The target is a Rieske 2Fe-2S domain-containing protein from Nostoc.

Target sequence: MPDRSVDYLIIQDGPQIAEYAISIICTHLGCTVEWDLEKNQFICPCYGSQYDSQGRVVRGPAKRSLPLITVVVKQNEIHLVDRKPAVDPR

Starting minibinder sequence: QTLDELLKDIIKAAKKQGKNPKVFAYKISFSSKKRKEIEAEARKSGGPPIIKISPAELKAMVKQQ

Co-folded model of the target and the binder:
Amino acid sequence: MPDRSVDYLIIQDGPQIAEYAISIICTHLGCTVEWDLEKNQFICPCYGSQYDSQGRVVRGPAKRSLPLITVVVKQNEIHLVDRKPAVDPR
Amino acid sequence: QTLDELLKDIIKAAKKQGKNPKVFAYKISFSSKKRKEIEAEARKSGGPPIIKISPAELKAMVKQQ
């Protein structure tokens, strides 16, 4: 398996690390989404699906939000836990 | 360096480059060795896979992006 990104880590104003990370896999056909800093959105290059900073669909063809996983900061480390957040931030 | 100090440095560097978004998103990457360790630990614990990222590792990932 190649060494590749599996999620986006989110840093919020504060600054603080968000308690969730966002899947990079577009929910339309599985292309990798890219973060557009100017638009504050994830944009899929394949068919143009757009998602907000929390992974909600704002423009199709995708119909489902990007999956989230849990992020916890412990002992000066970031832990990405492959489990849905207990509290959905959306 | 603490994680809090690193986050402040990351935001400060971005603002110095004229970037002022409310949110920054960075791809998390890890080696095949680290993936094997994560999977082995999950099998031992019986829990979900956990990726642990130190401040030094985060700094390196941000620098590449």

Every structure and every effect on binding described here was computed, and none was measured.

## Round 1: position 8

We began in the binder's first helix, with K to T at position 8. The lysine rested against the target's P15. Computed binding hardly moved, so the starting design remained our baseline, the best design so far. Threonine only grazed the proline, which suggested that the lysine's contact had been worth little.

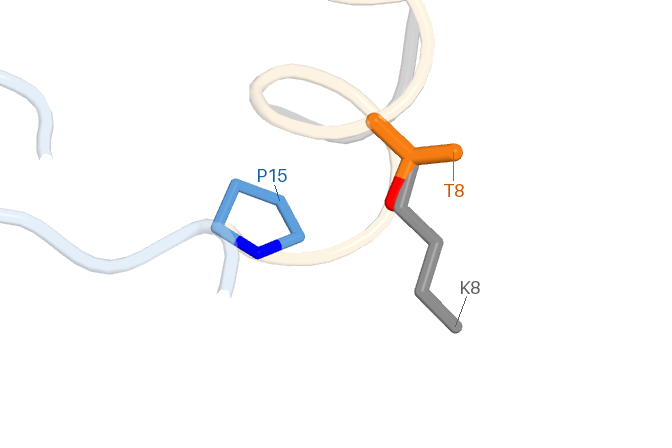
K to T at position 8 beside target P15, with the old side chain in gray, the new one in orange and the target in blue. Dashes in these pictures mark polar contacts in a single prediction; some don't hold up in repeat predictions, and the text doesn't count them.

## Round 2: position 50

Next came I to K at position 50, in the binder's second strand, where isoleucine lay against target H79 and V81. The variant scored level with the baseline and was not kept. Lysine found no lasting partner, and binder P48 and P49 lost contacts with target V81 and D82. Elsewhere, though, binder I28 gained packing against target D7 and Y8, and binder R35 against target R4, which may have offset the losses.

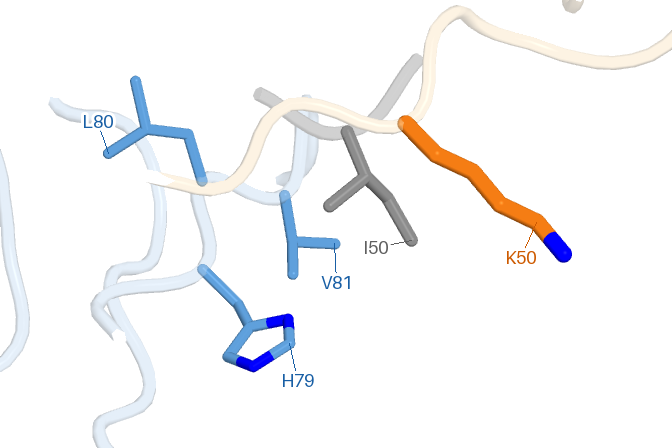
I to K at position 50, with target H79, L80 and V81.

## Round 3: position 7

Back in the first helix, leucine touched target I11, P15, Q16 and I17, and the mutation was L to I at position 7. Predicted affinity was essentially unchanged, and the baseline stood. Isoleucine kept all of those partners except Q16. Apparently either hydrophobic shape could cover this patch.

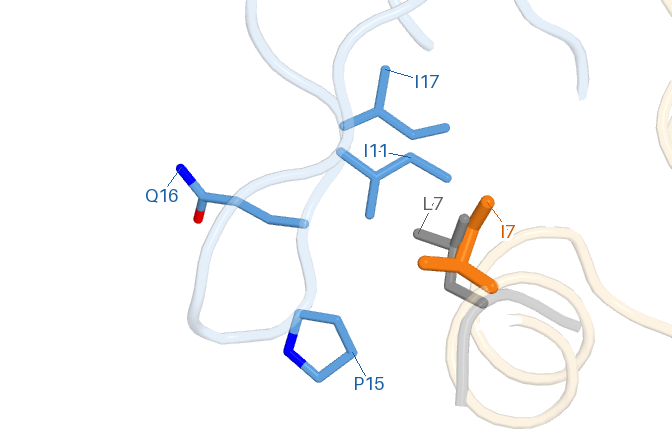
L to I at position 7, among target I11, P15, Q16 and I17.

## Round 4: position 31

At the end of the binder's first strand, S to T at position 31 replaced a serine that just brushed target D3. The result was neither a better nor a poorer predicted binder, so serine stayed. Threonine made a hydrogen bond to D3 through its backbone. Such bonds compete with water, which may be why this one brought no clear benefit.

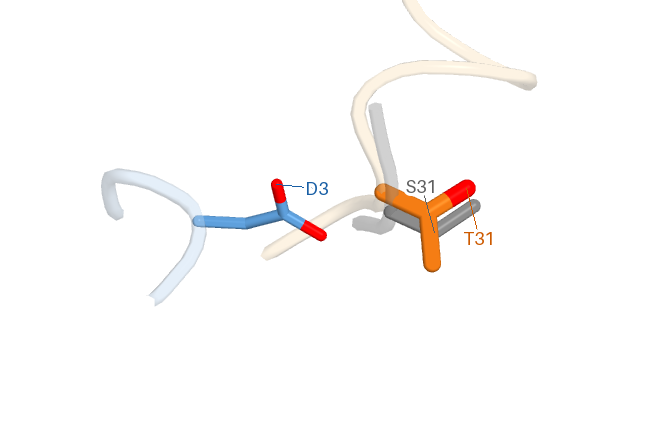
S to T at position 31, near target D3.

## Round 5: position 28

Within that same strand came I to E at position 28. The isoleucine's backbone was hydrogen-bonded to the backbone of target V6 and D7, while its side chain leaned on target L9. Computed binding went down sharply, and the mutation was dropped. The complex could not be modelled reliably, so there were no new contacts to read. A likely cause was the cost of pulling a charged group out of water and setting it against a leucine.

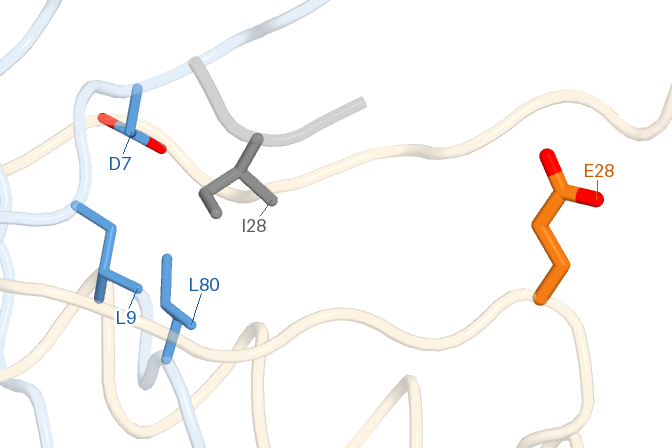
I to E at position 28, with the variant laid onto the baseline's pose beside target D7, L9 and L80.

## Round 6: position 30

F to Y at position 30 added a hydroxyl to a first-strand ring that sat against target V6. Expected affinity stayed about the same, as did the baseline. Tyrosine instead packed against target S5 and paired with its backbone, while binder R35 formed a salt bridge with target D3. It looked like an exchange of contacts of similar value.

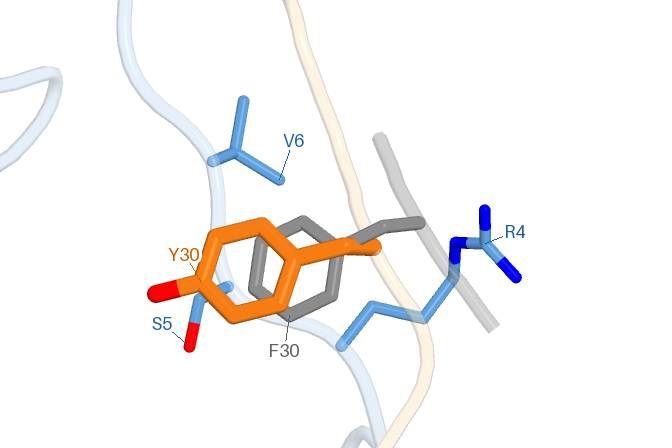
F to Y at position 30, alongside target R4, S5 and V6.

## Round 7: position 35

In the binder's second helix, R to S at position 35 removed an arginine that had no consistent contact with the target. This mutation was predicted to boost binding, and it became part of the baseline.

The serine itself only skimmed target R4, but look at what happened nearby. Binder S29 gained a hydrogen bond to target S5, binder F30 paired its backbone with that of target R4, and binder S32 settled against target M1. Perhaps removing a bulky positive residue near the target's own arginine let the strands close up further.

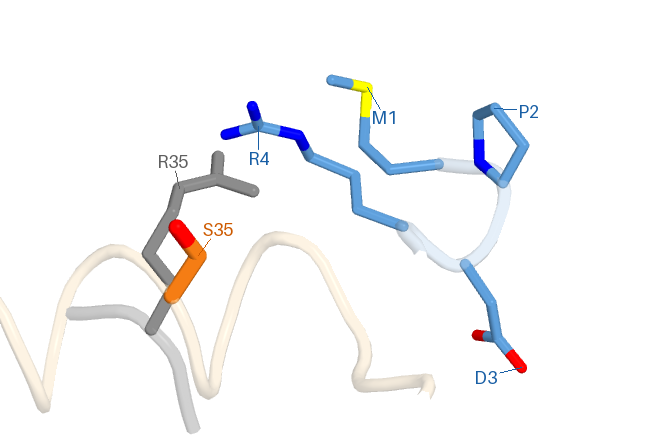
R to S at position 35, facing target M1, P2, D3 and R4.

## Round 8: position 50

With S35 in place, I to N at position 50 again replaced the isoleucine lying on target H79 and V81. The variant scored below the baseline and was set aside. Asparagine made only glancing contact with target H79 and L80. Despite some new packing elsewhere, hydrogen bonds from binder S29 to target S5 and from binder P49 to target D82 disappeared.

Why had lysine been tolerated? Both replacements lost the isoleucine's packing, so that alone was no answer. Asparagine may have suited a strand less well, but the two mutations were also made on different baselines.

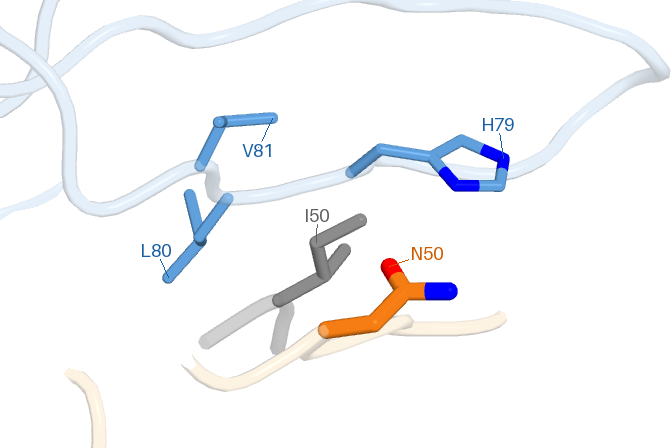
I to N at position 50, with target H79, L80 and V81.

## Round 9: position 28

I to D at position 28 swapped out the isoleucine that paired with target V6 and D7 and covered target L9. This was a far poorer predicted binder, and isoleucine was retained. As with glutamate, no trustworthy arrangement of the complex emerged. The shorter acid presumably posed the same problem, a charge where the target offered a hydrophobic surface.

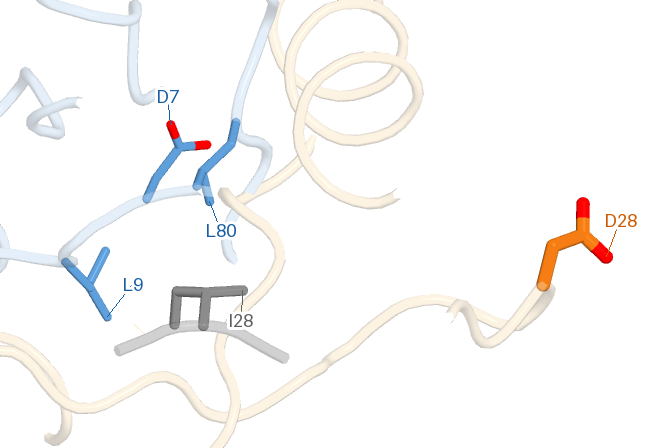
I to D at position 28, with the variant superimposed on the baseline's pose near target D7, L9 and L80.

## Round 10: position 53

Over in the second strand, I to H at position 53 changed a residue whose backbone bonded to that of target I78. The mutation was expected to reduce affinity and went no further. Histidine kept that bond and packed against target L80, but contacts were reshuffled elsewhere: among the losses were hydrogen bonds from binder I28 to target V6 and from binder S29 to target S5. The polar ring may have altered how the binder was seated, although its own contacts did not explain the decline.

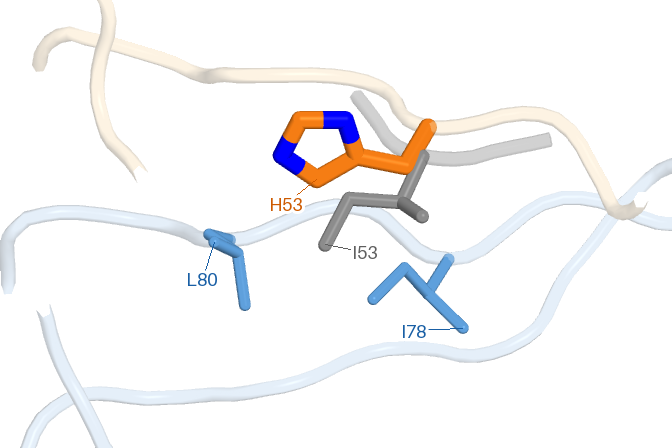
I to H at position 53, next to target I78 and L80.

## Round 11: position 28

I to N at position 28 put a neutral amide in place of the isoleucine that met target V6, D7 and L9. The variant scored far below the baseline and was discarded. The binder shifted on the target, asparagine merely brushed target S5 through Y8, and binder L7 came away from target I11, P15 and Q16. So charge could not be the whole story. All three replacements were polar, which pointed to a need for a hydrophobic, strand-favoring side chain.

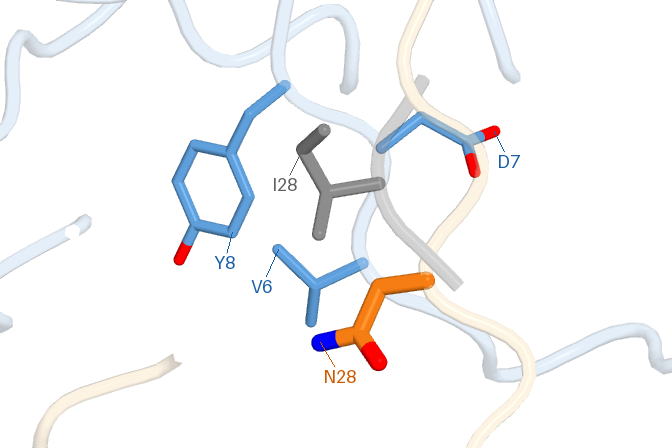
I to N at position 28, with the old binder laid onto the new pose beside target V6, D7 and Y8.

## Round 12: position 48

In the loop leading into the second strand, P to K at position 48 replaced a proline resting on target V81. Computed binding went down, so the proline stayed. Lysine scarcely reached target D82, and the neighboring binder P49 lost both its packing and its backbone bond with that residue. Proline restricts the backbone, and its stiffness probably helped hold this loop against the target.

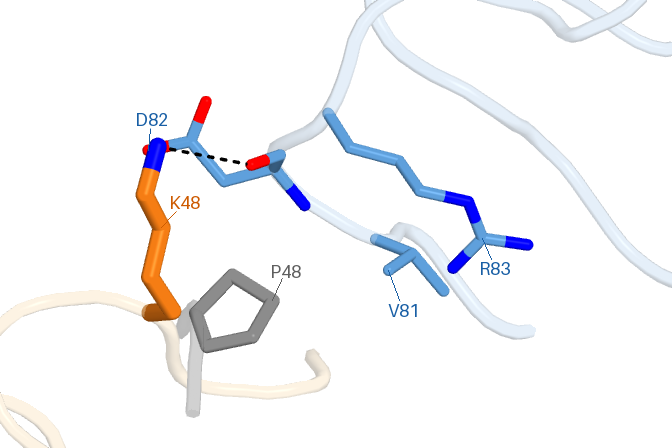
P to K at position 48, near target V81, D82 and R83.

## Round 13: position 29

S to E at position 29 altered the first-strand serine that was hydrogen-bonded to target S5. The change was predicted to diminish binding and was not adopted. Glutamate did form a salt bridge with target R4, and it packed against target R4 and V6. But binder F30 lost its backbone bond to R4, and binder S32 left target M1. The new charge pair apparently could not make up for the contacts that had arrived in round 7.

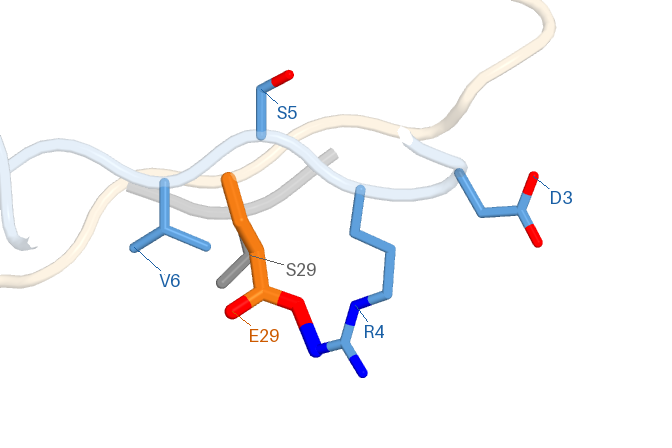
S to E at position 29, alongside target D3, R4, S5 and V6.

## Round 14: position 23

At the start of the first strand, V to A at position 23 trimmed a valine touching target Q12 and W35. Computed binding held steady, and we carried on with valine. Alanine made only faint contact with those residues and with target I10, I11 and N40, so close packing here seemed to contribute little.

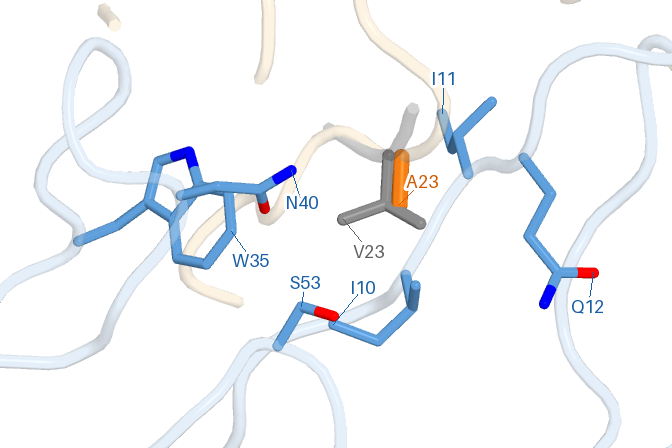
V to A at position 23, among target I10, I11, Q12, W35, N40 and S53.

## Round 15: position 2

Near the binder's N terminus, T to Q at position 2 lengthened a loop residue that lightly touched target N76. The variant scored about even with the baseline and did not replace it. Glutamine's contact with N76 was just as slight, as one might expect at the rim of an interface.

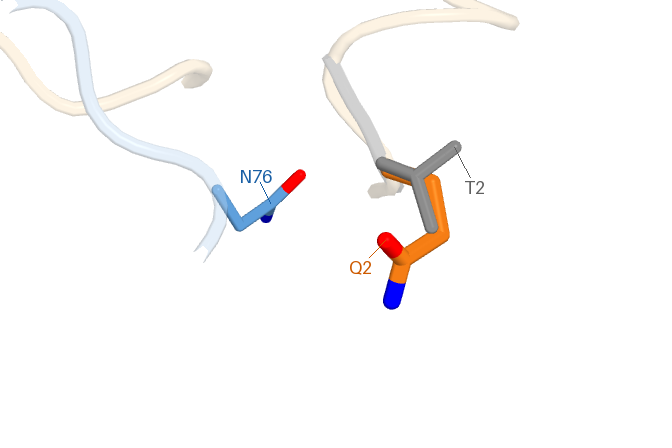
T to Q at position 2, beside target N76.

## Round 16: position 26

Then came Y to D at position 26, in the first strand. The tyrosine paired its backbone with target L9 and packed against target I11. This mutation was expected to reduce affinity greatly, and it was left behind. Aspartate preserved the backbone bond but lost the packing. Binder A25 also parted from target W35 and F42, and binder L7 from target I17, although the first helix gained other contacts. Backbone pairing seemed insufficient without a large, mostly nonpolar side chain to support it.

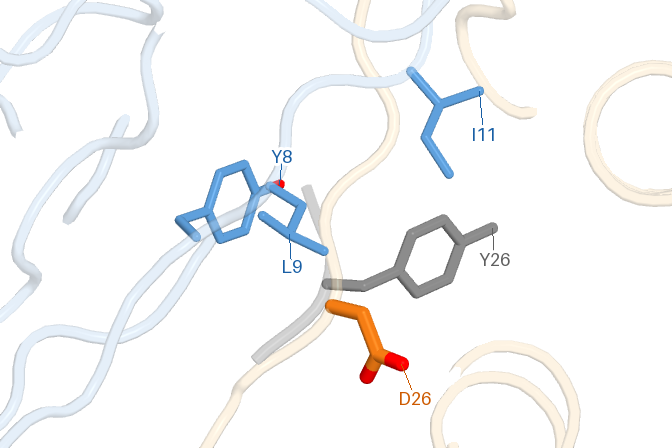
Y to D at position 26, with target Y8, L9 and I11.

## Round 17: position 25

Next door, A to I at position 25 enlarged an alanine that faced three aromatic target residues, Y8, W35 and F42. Computed binding went up, and this variant became the baseline. Isoleucine met the same three residues, probably filling the space among them more fully, and its branched shape generally suits a strand. Binder K27 also gained packing against target I24, and binder S35 a hydrogen bond to target R4, while binder V23 lost touch with target W35.

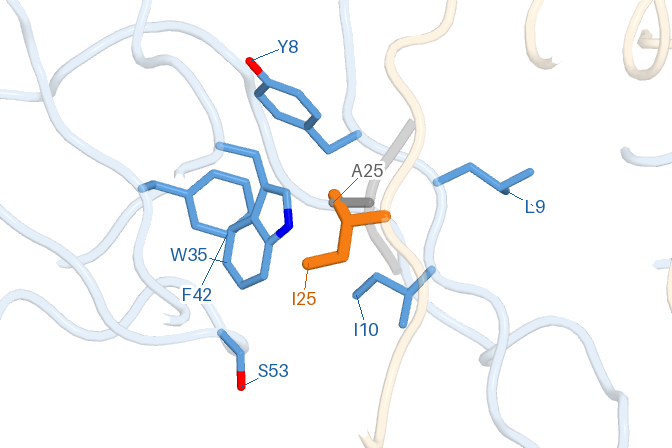
A to I at position 25, among target residues including Y8, W35 and F42.

## Round 18: position 2

On the baseline carrying I25 and S35, T to S at position 2 took a methyl group from the threonine that grazed target N76. No appreciable change in binding was predicted, and threonine remained. Serine grazed N76 too. Together with the glutamine result, this suggested that the target asked little of this side chain.

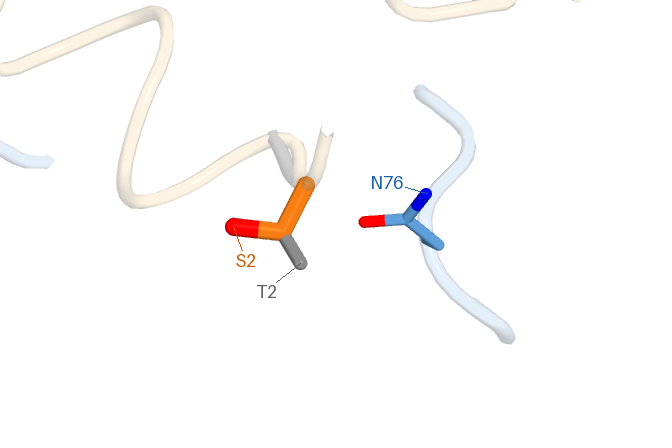
T to S at position 2, beside target N76.

## Round 19: position 52

In the second strand, K to R at position 52 exchanged a lysine lying against target H79 for another positive residue. The two versions scored much alike, so the baseline kept its lysine. Arginine lay against the same histidine, and the two long side chains appeared to do the same job.

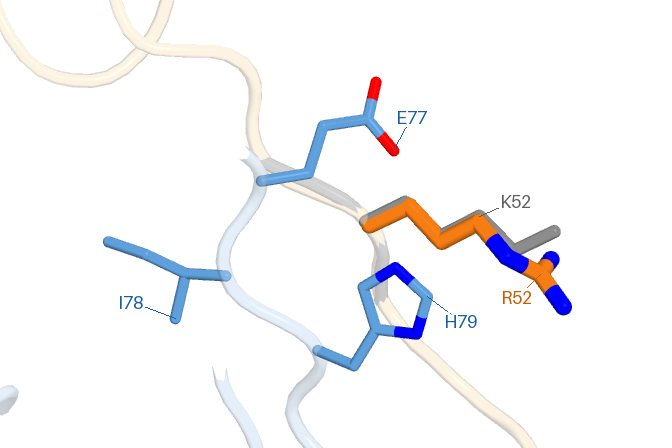
K to R at position 52, with target E77, I78 and H79.

## The resulting design

The best design overall carried two mutations, R to S at position 35 and A to I at position 25. It was a far better predicted binder than the starting design, and its interface was modelled with confidence.

Final sequence: QTLDELLKDIIKAAKKQGKNPKVFIYKISFSSKKSKEIEAEARKSGGPPIIKISPAELKAMVKQQ

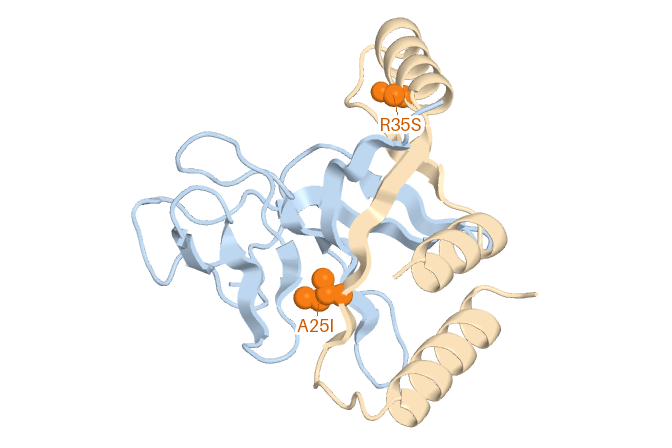
The whole final complex, with the target in pale blue, the binder in pale orange and the side chains changed from the start, I25 and S35, as orange spheres.

So what did this target want? Above all, the predictions favored a binder strand that paired backbone to backbone along target R4 to I11 and backed that pairing with hydrophobic side chains. That meant isoleucine over alanine at binder position 25, against target Y8, W35 and F42; tyrosine at 26, against target I11; and isoleucine at 28, against target L9 and L80. Near the target's N terminus, they favored small polar residues, with serines at binder positions 29 and 35 bonding to target S5 and R4.

The binder's second strand and its preceding loop ran along target I78 to D82. There the predictions favored keeping proline at 48 and isoleucine at 53, and preferred isoleucine to asparagine at 50, although lysine was tolerated in the starting design. The first helix covered target I11, P15 and I17 with either leucine or isoleucine at position 7. Binder positions 2, 8, 23, 30, 31 and 52 accepted the few substitutions tried.

The changes to avoid, by these predictions, were polar or acidic residues at binder position 28 and aspartate at 26, followed by those that loosened the proline loop or disturbed strand pairing, even when they offered a new salt bridge in return.